# Editing a nanobody against a bacterial thioesterase

The starting design was a nanobody (VHH) that lay across a β-strand surface of its target, a bacterial thioesterase. All structures and binding changes described here were computed, and none was measured in the laboratory.

Target sequence: MEISDYKFSLEFSVRDYECDIQGVVNNANYQHYLEHARHEYLISKGISFSRLHDEGIDLIVLKVEIDYIFPLRSMDRFIVTVDIQREGNVRLAFLQNIFRIPDIKLIARGKVTGVATKKGKPVAPGNLIELLGL

Starting design: ELQLVESGGGLVQAGGSLTVSCAASGDISNAFLMGWSRQAPGKERELVAEIYYDGYTNYADTVKGRFTISRDNAKNTLYLQMNSLKPEDTAMYYCAAKTFVNPRRYKTHWGQGTQVTVSG

Co-folded model of the target and the binder:
Amino acid sequence: MEISDYKFSLEFSVRDYECDIQGVVNNANYQHYLEHARHEYLISKGISFSRLHDEGIDLIVLKVEIDYIFPLRSMDRFIVTVDIQREGNVRLAFLQNIFRIPDIKLIARGKVTGVATKKGKPVAPGNLIELLGL
Amino acid sequence: ELQLVESGGGLVQAGGSLTVSCAASGDISNAFLMGWSRQAPGKERELVAEIYYDGYTNYADTVKGRFTISRDNAKNTLYLQMNSLKPEDTAMYYCAAKTFVNPRRYKTHWGQGTQVTVSG
Repeated sequence: MEISDYKFSLEFSVRDYECDIQGVVNNANYQHYLEHARHEYLISKGISFSRLHDEGIDLIVLKVEIDYIFPLRSMDRFIVTVDIQREGNVRLAFLQNIFRIPDIKLIARGKVTGVATKKGKPVAPGNLIELLGL
Repeated sequence: ELQLVESGGGLVQAGGSLTVSCAASGDISNAFLMGWSRQAPGKERELVAEIYYDGYTNYADTVKGRFTISRDNAKNTLYLQMNSLKPEDTAMYYCAAKTFVNPRRYKTHWGQGTQVTVSG
């Protein structure tokens, strides 16, 4: 099995505290699902948060765009996908989908735009691109 | 490995229509996302249209209203119907499919492309 060409995804289960009284997931939690998947992706690629801290590098989200297609409900299982692309010289975009399983129902489409900064100034993502295998 | 083979490209006059097809070597009923991208000489590859497993579709603004994506899971084939073609639609058109390997990994499969040339 060749692992180097695979993309990242992560399985979740809806927790009761994420839902309103009707059992529907609160929209704010979709950002949390997207963020957790990105965090785990970066870890899986060997990004060391302690090294970033030592180098004074912050990973900053500039924009989050979410299309809410179909609601998640209590007890649903779902998968969050992660893909990443460059946007210009300094920005990275995470393209993420959420699918309920096992029926692979599209739940949400997300795009999260970010930048690496050092001492409050954007830095070129070049090294990050190489570490992420882009 | 899922293999994707595009066909149906060719030369067409501006204002004309063309259907390109993408035949898959295996069952595409569990591909959670399929789509068409295109690349013109000297330009970056761009998304044209995509269709999700449950039938939700998304189109680039430049083709909206002119192009229609569809998939036939029984024939393991993805289609792009292109109407009202313009010279700027000239590009190599690539089919792509995304499939889960397991809950923590997915793979993107690409075809080799089919050339569409719009003259006049």

Residues are numbered sequentially along each chain, without an antibody scheme. The binder's CDR3 loop ran alongside a target strand, with R104 and Y106 forming backbone hydrogen bonds to target S9 and K7, respectively. Binder F32 (CDR1) and F100 (CDR3) rested on target T81 and F99. In CDR2, Y52 and Y56 covered target L106 and R109, while E50 and D54 formed salt bridges with target R109 and K105. Each round edited the best design so far, called the incumbent.

## Round 1: N30R, N58S, K107G

Binder N30 (CDR1) had no steady target contact, N58 (CDR2) lay against target R109, and K107 (CDR3) against target Y6. With all three replaced, computed binding was essentially unchanged, and the starting design remained the incumbent.

S58 hydrogen-bonded to target R109, R30 grazed target I104, and G107 brushed target I3, D5 and Y6. Binder E1 also settled against the like-charged target E2. Small gains and losses may have cancelled.

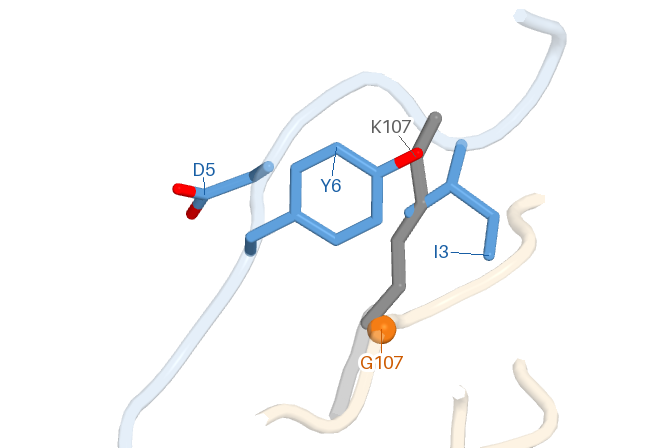
K107G is shown with target I3, D5 and Y6, with the old side chain in gray, the new residue in orange and the target's residues in blue. Each close-up shows one of several predicted models, with close polar atoms joined by dashes; a bond that most other predictions lack is treated as absent in the text.

## Round 2: Y56D, F100L, R104Q

Binder Y56 had covered target I69, L106 and R109, F100 had rested on target I79, T81 and F99, and R104 had paired with the backbone of target S9. The modelled interaction became far weaker, and the edits were dropped.

The variant could not be placed reliably. Removing two aromatic rings from largely hydrophobic patches was a plausible cause, but no single edit could be blamed.

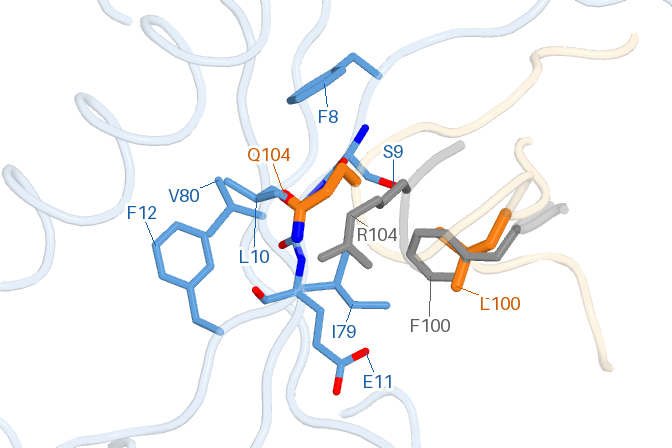
F100L and R104Q are overlaid on the earlier pose, near target S9, E11 and I79.

## Round 3: Y106R

Besides pairing with the backbone of target K7, binder Y106 had contacted target K7, F8, T81 and V82 and hydrogen-bonded to the V82 backbone. Computed binding fell sharply with arginine, so tyrosine stayed.

No dependable binding geometry emerged. A flexible, charged chain probably could not replace a flat ring lying across these strands.

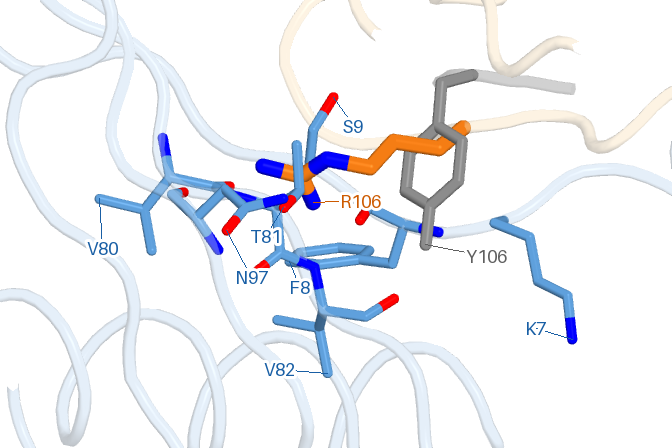
Y106R is laid onto the earlier pose beside target K7, F8, T81 and V82.

## Round 4: Y53V

Valine replaced binder Y53, a CDR2 residue that had leaned on target I104. The variant was expected to be a weaker binder and was set aside.

V53 still met target I104, and binder F100 now reached it too, but binder D54 lost its packing against target K105. The β-branched side chain may have shifted the loop at its neighbor's expense.

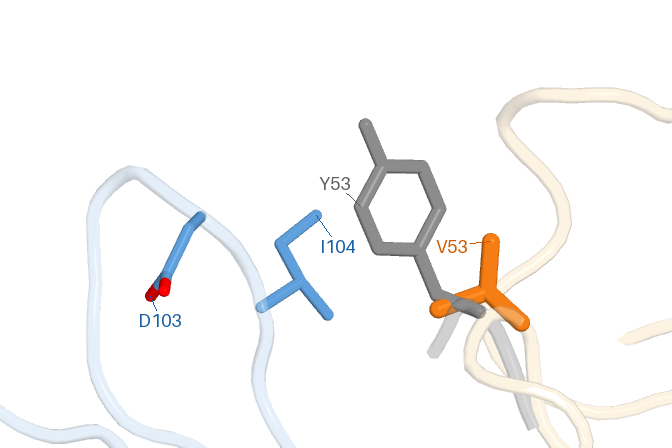
Y53V is shown beside target D103 and I104.

## Round 5: F32Y

This edit added a hydroxyl to binder F32, whose ring had sat on target T81 and F99. The modelled interface deteriorated severely, and the incumbent stood.

The variant's position was too uncertain to assign contacts. The site may have offered neither room nor a hydrogen-bond partner for the hydroxyl, a group that is costly to bury unpaired.

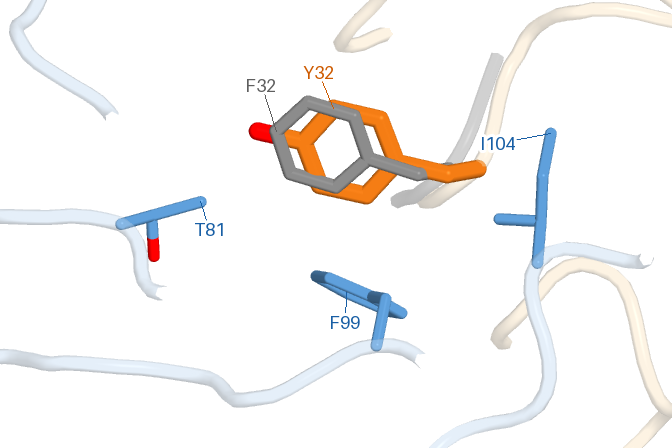
F32Y appears with target T81, F99 and I104.

## Round 6: Y106D

Aspartate took the place of the CDR3 tyrosine that had spanned target K7, F8, T81 and V82. The edit was computed to be highly unfavorable and was discarded.

No reliable pose was obtained. Aspartate was probably too short and polar to cover the same surface, and nearby target D83 may have repelled it.

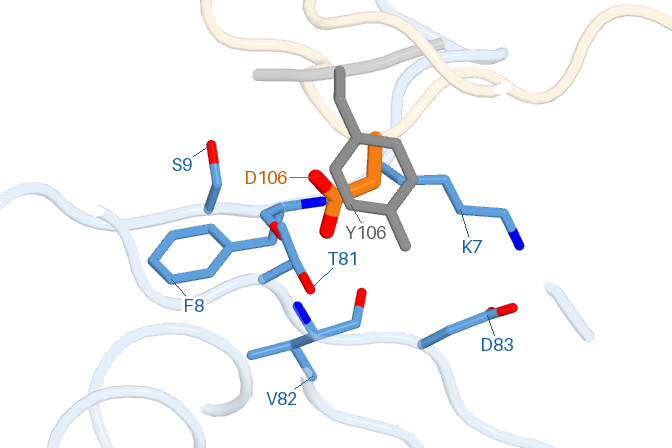
Y106D is superimposed on the earlier pose, with target K7, F8, T81 and D83.

## Round 7: Y53W

Binder Y53, which had rested on target I104, was enlarged to tryptophan. Computed binding went down, leaving the incumbent in place.

W53 made only glancing contact with target D103 and I104. The bulkier ring apparently could not settle where tyrosine had, so its extra surface added no packing.

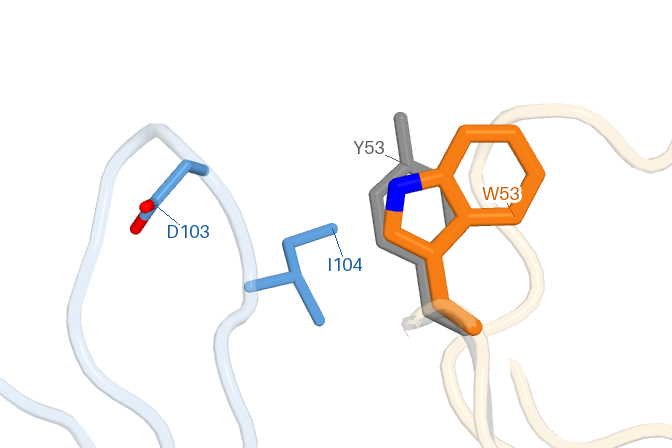
Y53W is drawn next to target D103 and I104.

## Round 8: Y106W

Binder Y106, which had touched target K7, F8, T81 and V82, was also enlarged to tryptophan. The modelled interaction got stronger, and this variant became the incumbent.

W106 kept the backbone pairing with target K7 and the packing against K7, F8 and T81. It left target V82, reached S9 and D83, and hydrogen-bonded to the F8 backbone. The indole likely suited this site because it combines a broad, flat face with a hydrogen-bond donor.

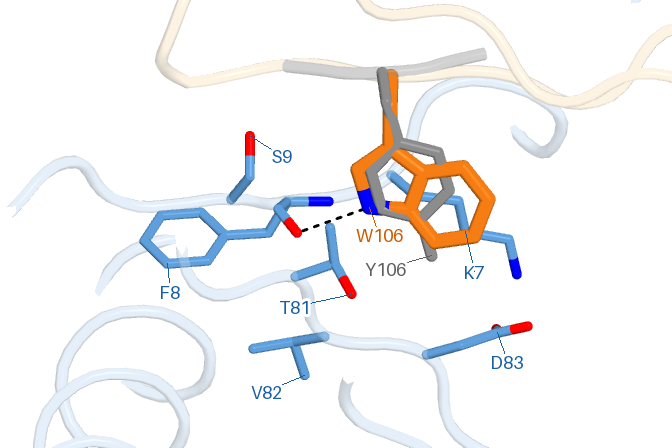
Y106W is shown among target K7, F8, S9, T81, V82 and D83.

## Round 9: L33K

In the new incumbent, lysine replaced binder L33, a CDR1 residue that had only grazed target N97. The variant was expected to be a much weaker binder and was not kept.

It had no dependable pose, and so slight an original contact did not explain the loss. One possibility was that the added charge was poorly tolerated alongside binder K98.

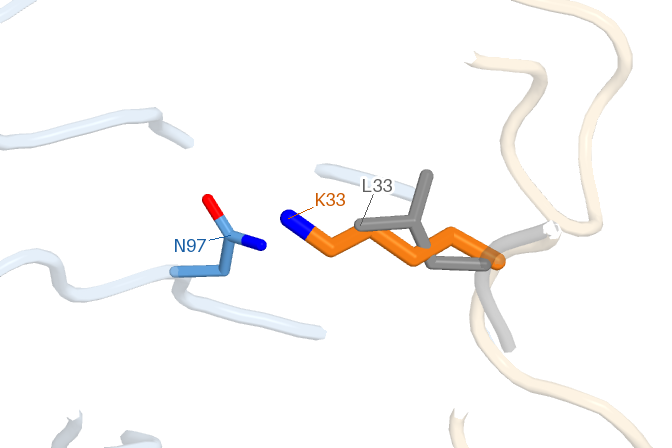
L33K is overlaid on the earlier pose near target N97.

## Round 10: W106E

Glutamate replaced binder W106, which had covered target K7, F8, S9, T81 and D83. Computed binding dropped steeply, and tryptophan was retained.

New contacts could not be assigned. The longer acid failed as aspartate had, consistent with a need for a ring at this position.

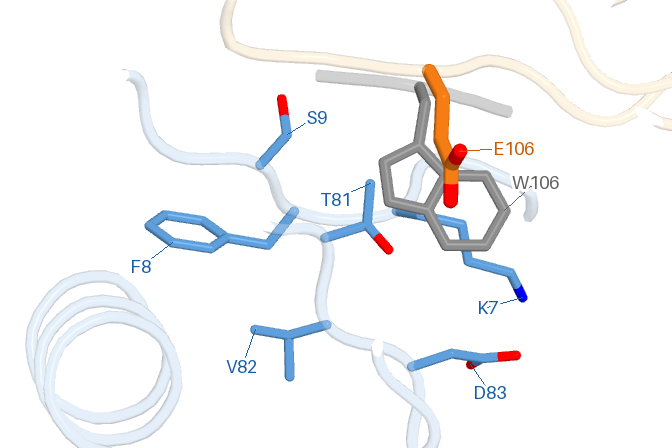
W106E appears with target K7, F8, S9, T81 and D83.

## Round 11: K98H

Binder K98 (CDR3) had formed a salt bridge with target D83 in the starting design but only brushed it in the incumbent. Histidine here was computed to be strongly unfavorable, and the incumbent was unchanged.

The variant's placement was uncertain. The faint contact hardly accounted for this, although losing a positive charge might have disturbed the binder's loops or a longer-range attraction to the target.

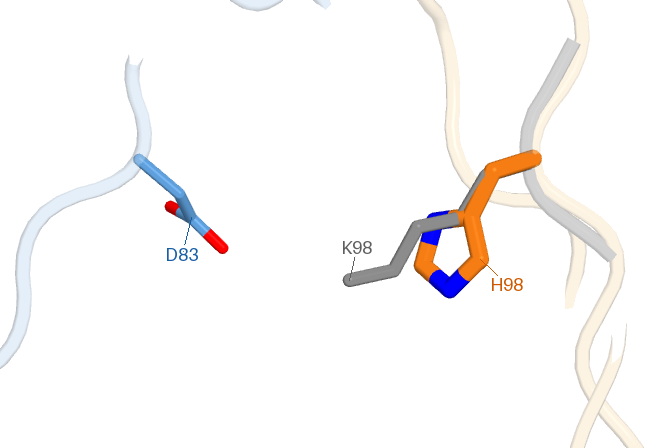
K98H is laid onto the earlier pose beside target D83.

## Round 12: W106K

The binder's indole over target K7, F8, S9, T81 and D83 was exchanged for lysine. The modelled interaction weakened greatly, so W106 stayed.

No trustworthy arrangement was found. Both positive and negative side chains had now failed here, suggesting that lost aromatic packing mattered more than the sign of the charge.

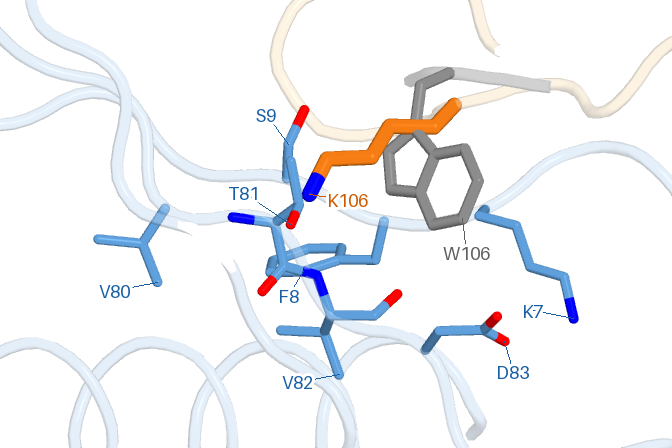
W106K is superimposed on the earlier pose, near target K7, F8, T81 and D83.

## Round 13: Y53F, P103R, W106F

Binder Y53 had contacted target I104, P103 (CDR3) had made a backbone hydrogen bond to target S9, and W106 had lain across the strands around target F8 and T81. The modelled interface deteriorated badly, and none of the edits was kept.

Without a reliable pose, the cause remained open. Phenylalanine lacks the hydrogen-bond donor that tyrosine and tryptophan offered at binder position 106, but either of the other edits could also have been responsible.

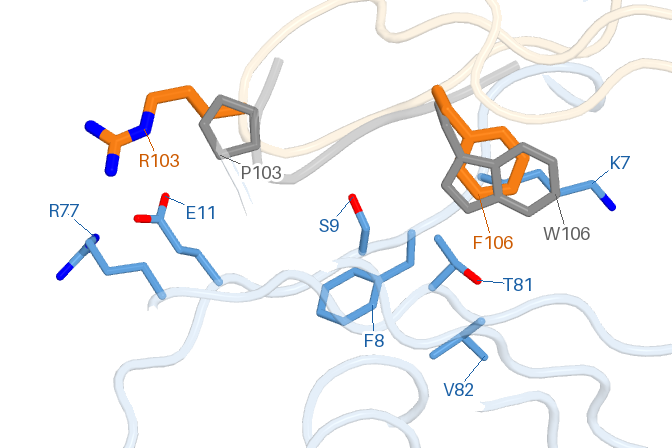
W106F and P103R are overlaid on the earlier pose, with target F8, S9, E11, R77 and T81.

## Round 14: Y53G

Glycine removed the side chain of binder Y53, which had leaned on target I104. Computed binding went up, and the variant, carrying G53 and W106, became the incumbent.

G53 made no lasting target contact, while binder F100 gained packing against target I104. That gain had also accompanied the unfavorable Y53V, so it was not a sufficient explanation. Glycine's backbone freedom may have allowed it without disturbing binder D54.

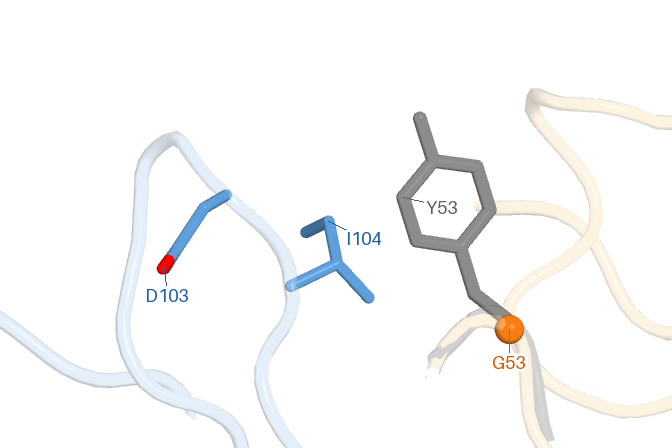
Y53G is shown beside target D103 and I104.

## Round 15: L33K, K98H, P103S

Binder L33 had grazed target N97, K98 by now had no steady target contact, and P103 had bonded to target S9 through its backbone. The modelled interface improved, and all three edits entered the incumbent.

K33 hydrogen-bonded to target N97, while H98 had no steady partner on the target. S103 kept the backbone bond, added a hydrogen bond to target E11, and nestled against target E11 and I79. Binder T108 gained a hydrogen bond to target K7.

L33K and K98H had each been very unfavorable alone, so context evidently mattered. Together they may have relocated a positive charge, where separately they added or removed one. P103S or the newly present G53 could also have made the difference.

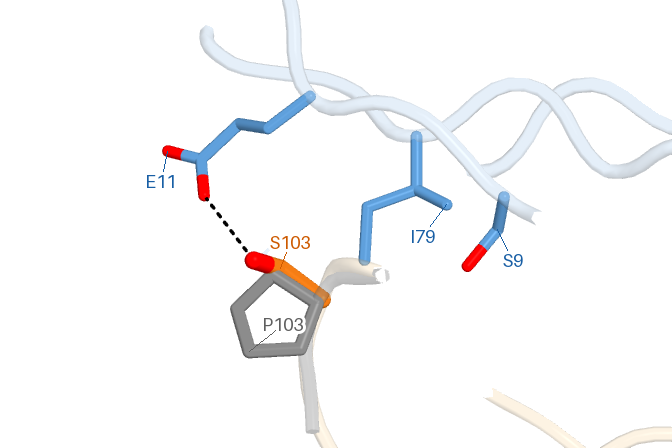
P103S is drawn with target S9, E11 and I79.

## Round 16: Y52F, G53V, R105H

Binder Y52 had covered target N97, F99, L106 and R109 and hydrogen-bonded to N97 and R109. G53 had lacked a steady contact, and R105 (CDR3) had lain on target Y6, with a backbone bond to target S9. The variant was expected to be a weaker binder and was dropped.

F52 kept the packing but lost both hydrogen bonds, V53 met target I104, and H105 preserved arginine's contacts. Binder S103 lost its hold on target E11 and I79. The missing hydroxyl, the valine and the CDR3 losses could each have contributed.

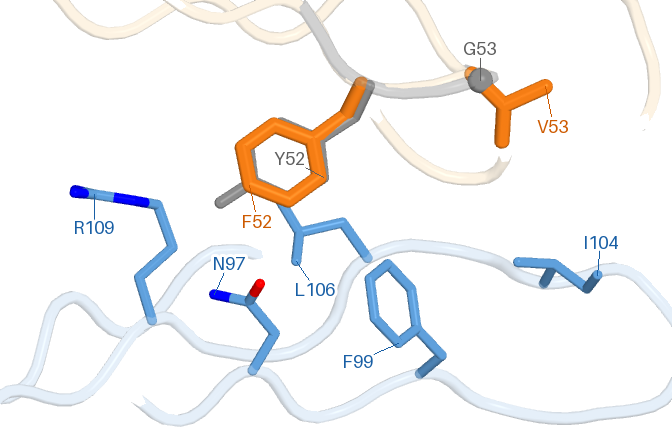
Y52F and G53V appear with target N97, F99, I104, L106 and R109.

## Round 17: N58D

Aspartate replaced binder N58, which had lain against target R109. Computed binding stayed about level, and the incumbent was retained.

D58 kept that contact and added a salt bridge. Because binder E50 already paired with target R109, a second acid may have gained too little to outweigh the cost of shedding water.

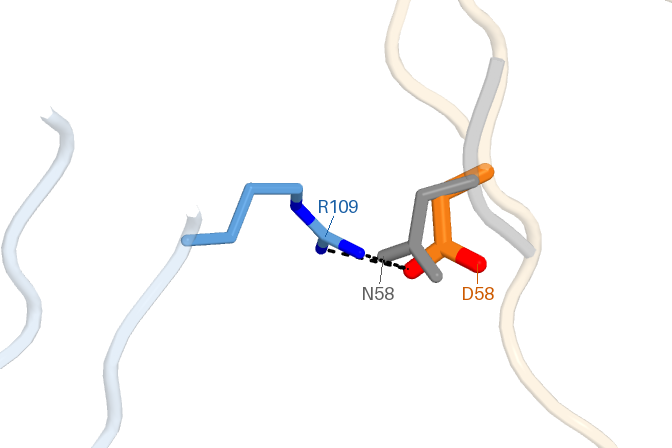
N58D is shown next to target R109.

## Round 18: K33H

Histidine replaced binder K33, which had hydrogen-bonded to target N97. The modelled interaction became much weaker, and lysine was kept.

The complex could not be modelled with confidence. Shorter and mostly neutral, histidine may have missed target N97. As in round 11, the binder was also left without a lysine at either position 33 or 98.

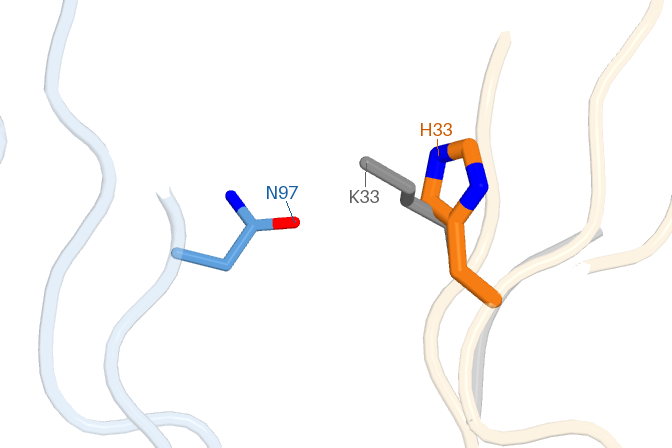
K33H is laid onto the earlier pose near target N97.

## The final design and what the target favored

The best design came from round 15 and carried L33K, Y53G, K98H, P103S and Y106W. Its interface was predicted with confidence, and it was expected to be a far stronger binder than the starting design.

Final design: ELQLVESGGGLVQAGGSLTVSCAASGDISNAFKMGWSRQAPGKERELVAEIYGDGYTNYADTVKGRFTISRDNAKNTLYLQMNSLKPEDTAMYYCAAHTFVNSRRWKTHWGQGTQVTVSG

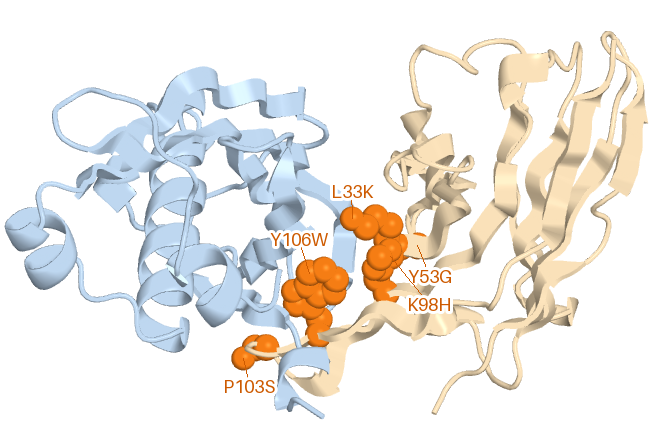
The final complex is shown with the target in pale blue, the binder in pale orange and the side chains that differ from the start as orange spheres.

The predictions favored a CDR3 backbone paired with target K7 and S9, anchored at binder position 106 by an aromatic ring able to donate a hydrogen bond, preferably tryptophan. The best design retained F32 and F100 around target F99, Y52 and Y56 over target L106 and R109, and the acids E50 and D54 opposite target R109 and K105. Of these six, only F32 was tested alone. Glycine was preferred at binder position 53. K33, H98 and S103 were favored as a set, with hydrogen bonds to target N97 and E11.

The predictions disfavored a charged residue at binder position 106, a hydroxyl on F32, and valine or tryptophan at 53. Combinations that removed the Y52 hydroxyl or the Y56 and F100 rings also lowered computed binding, and a second acid at target R109 brought no clear gain. Designs with lysine at both binder positions 33 and 98, or at neither, fared very poorly, so the predictions favored keeping exactly one.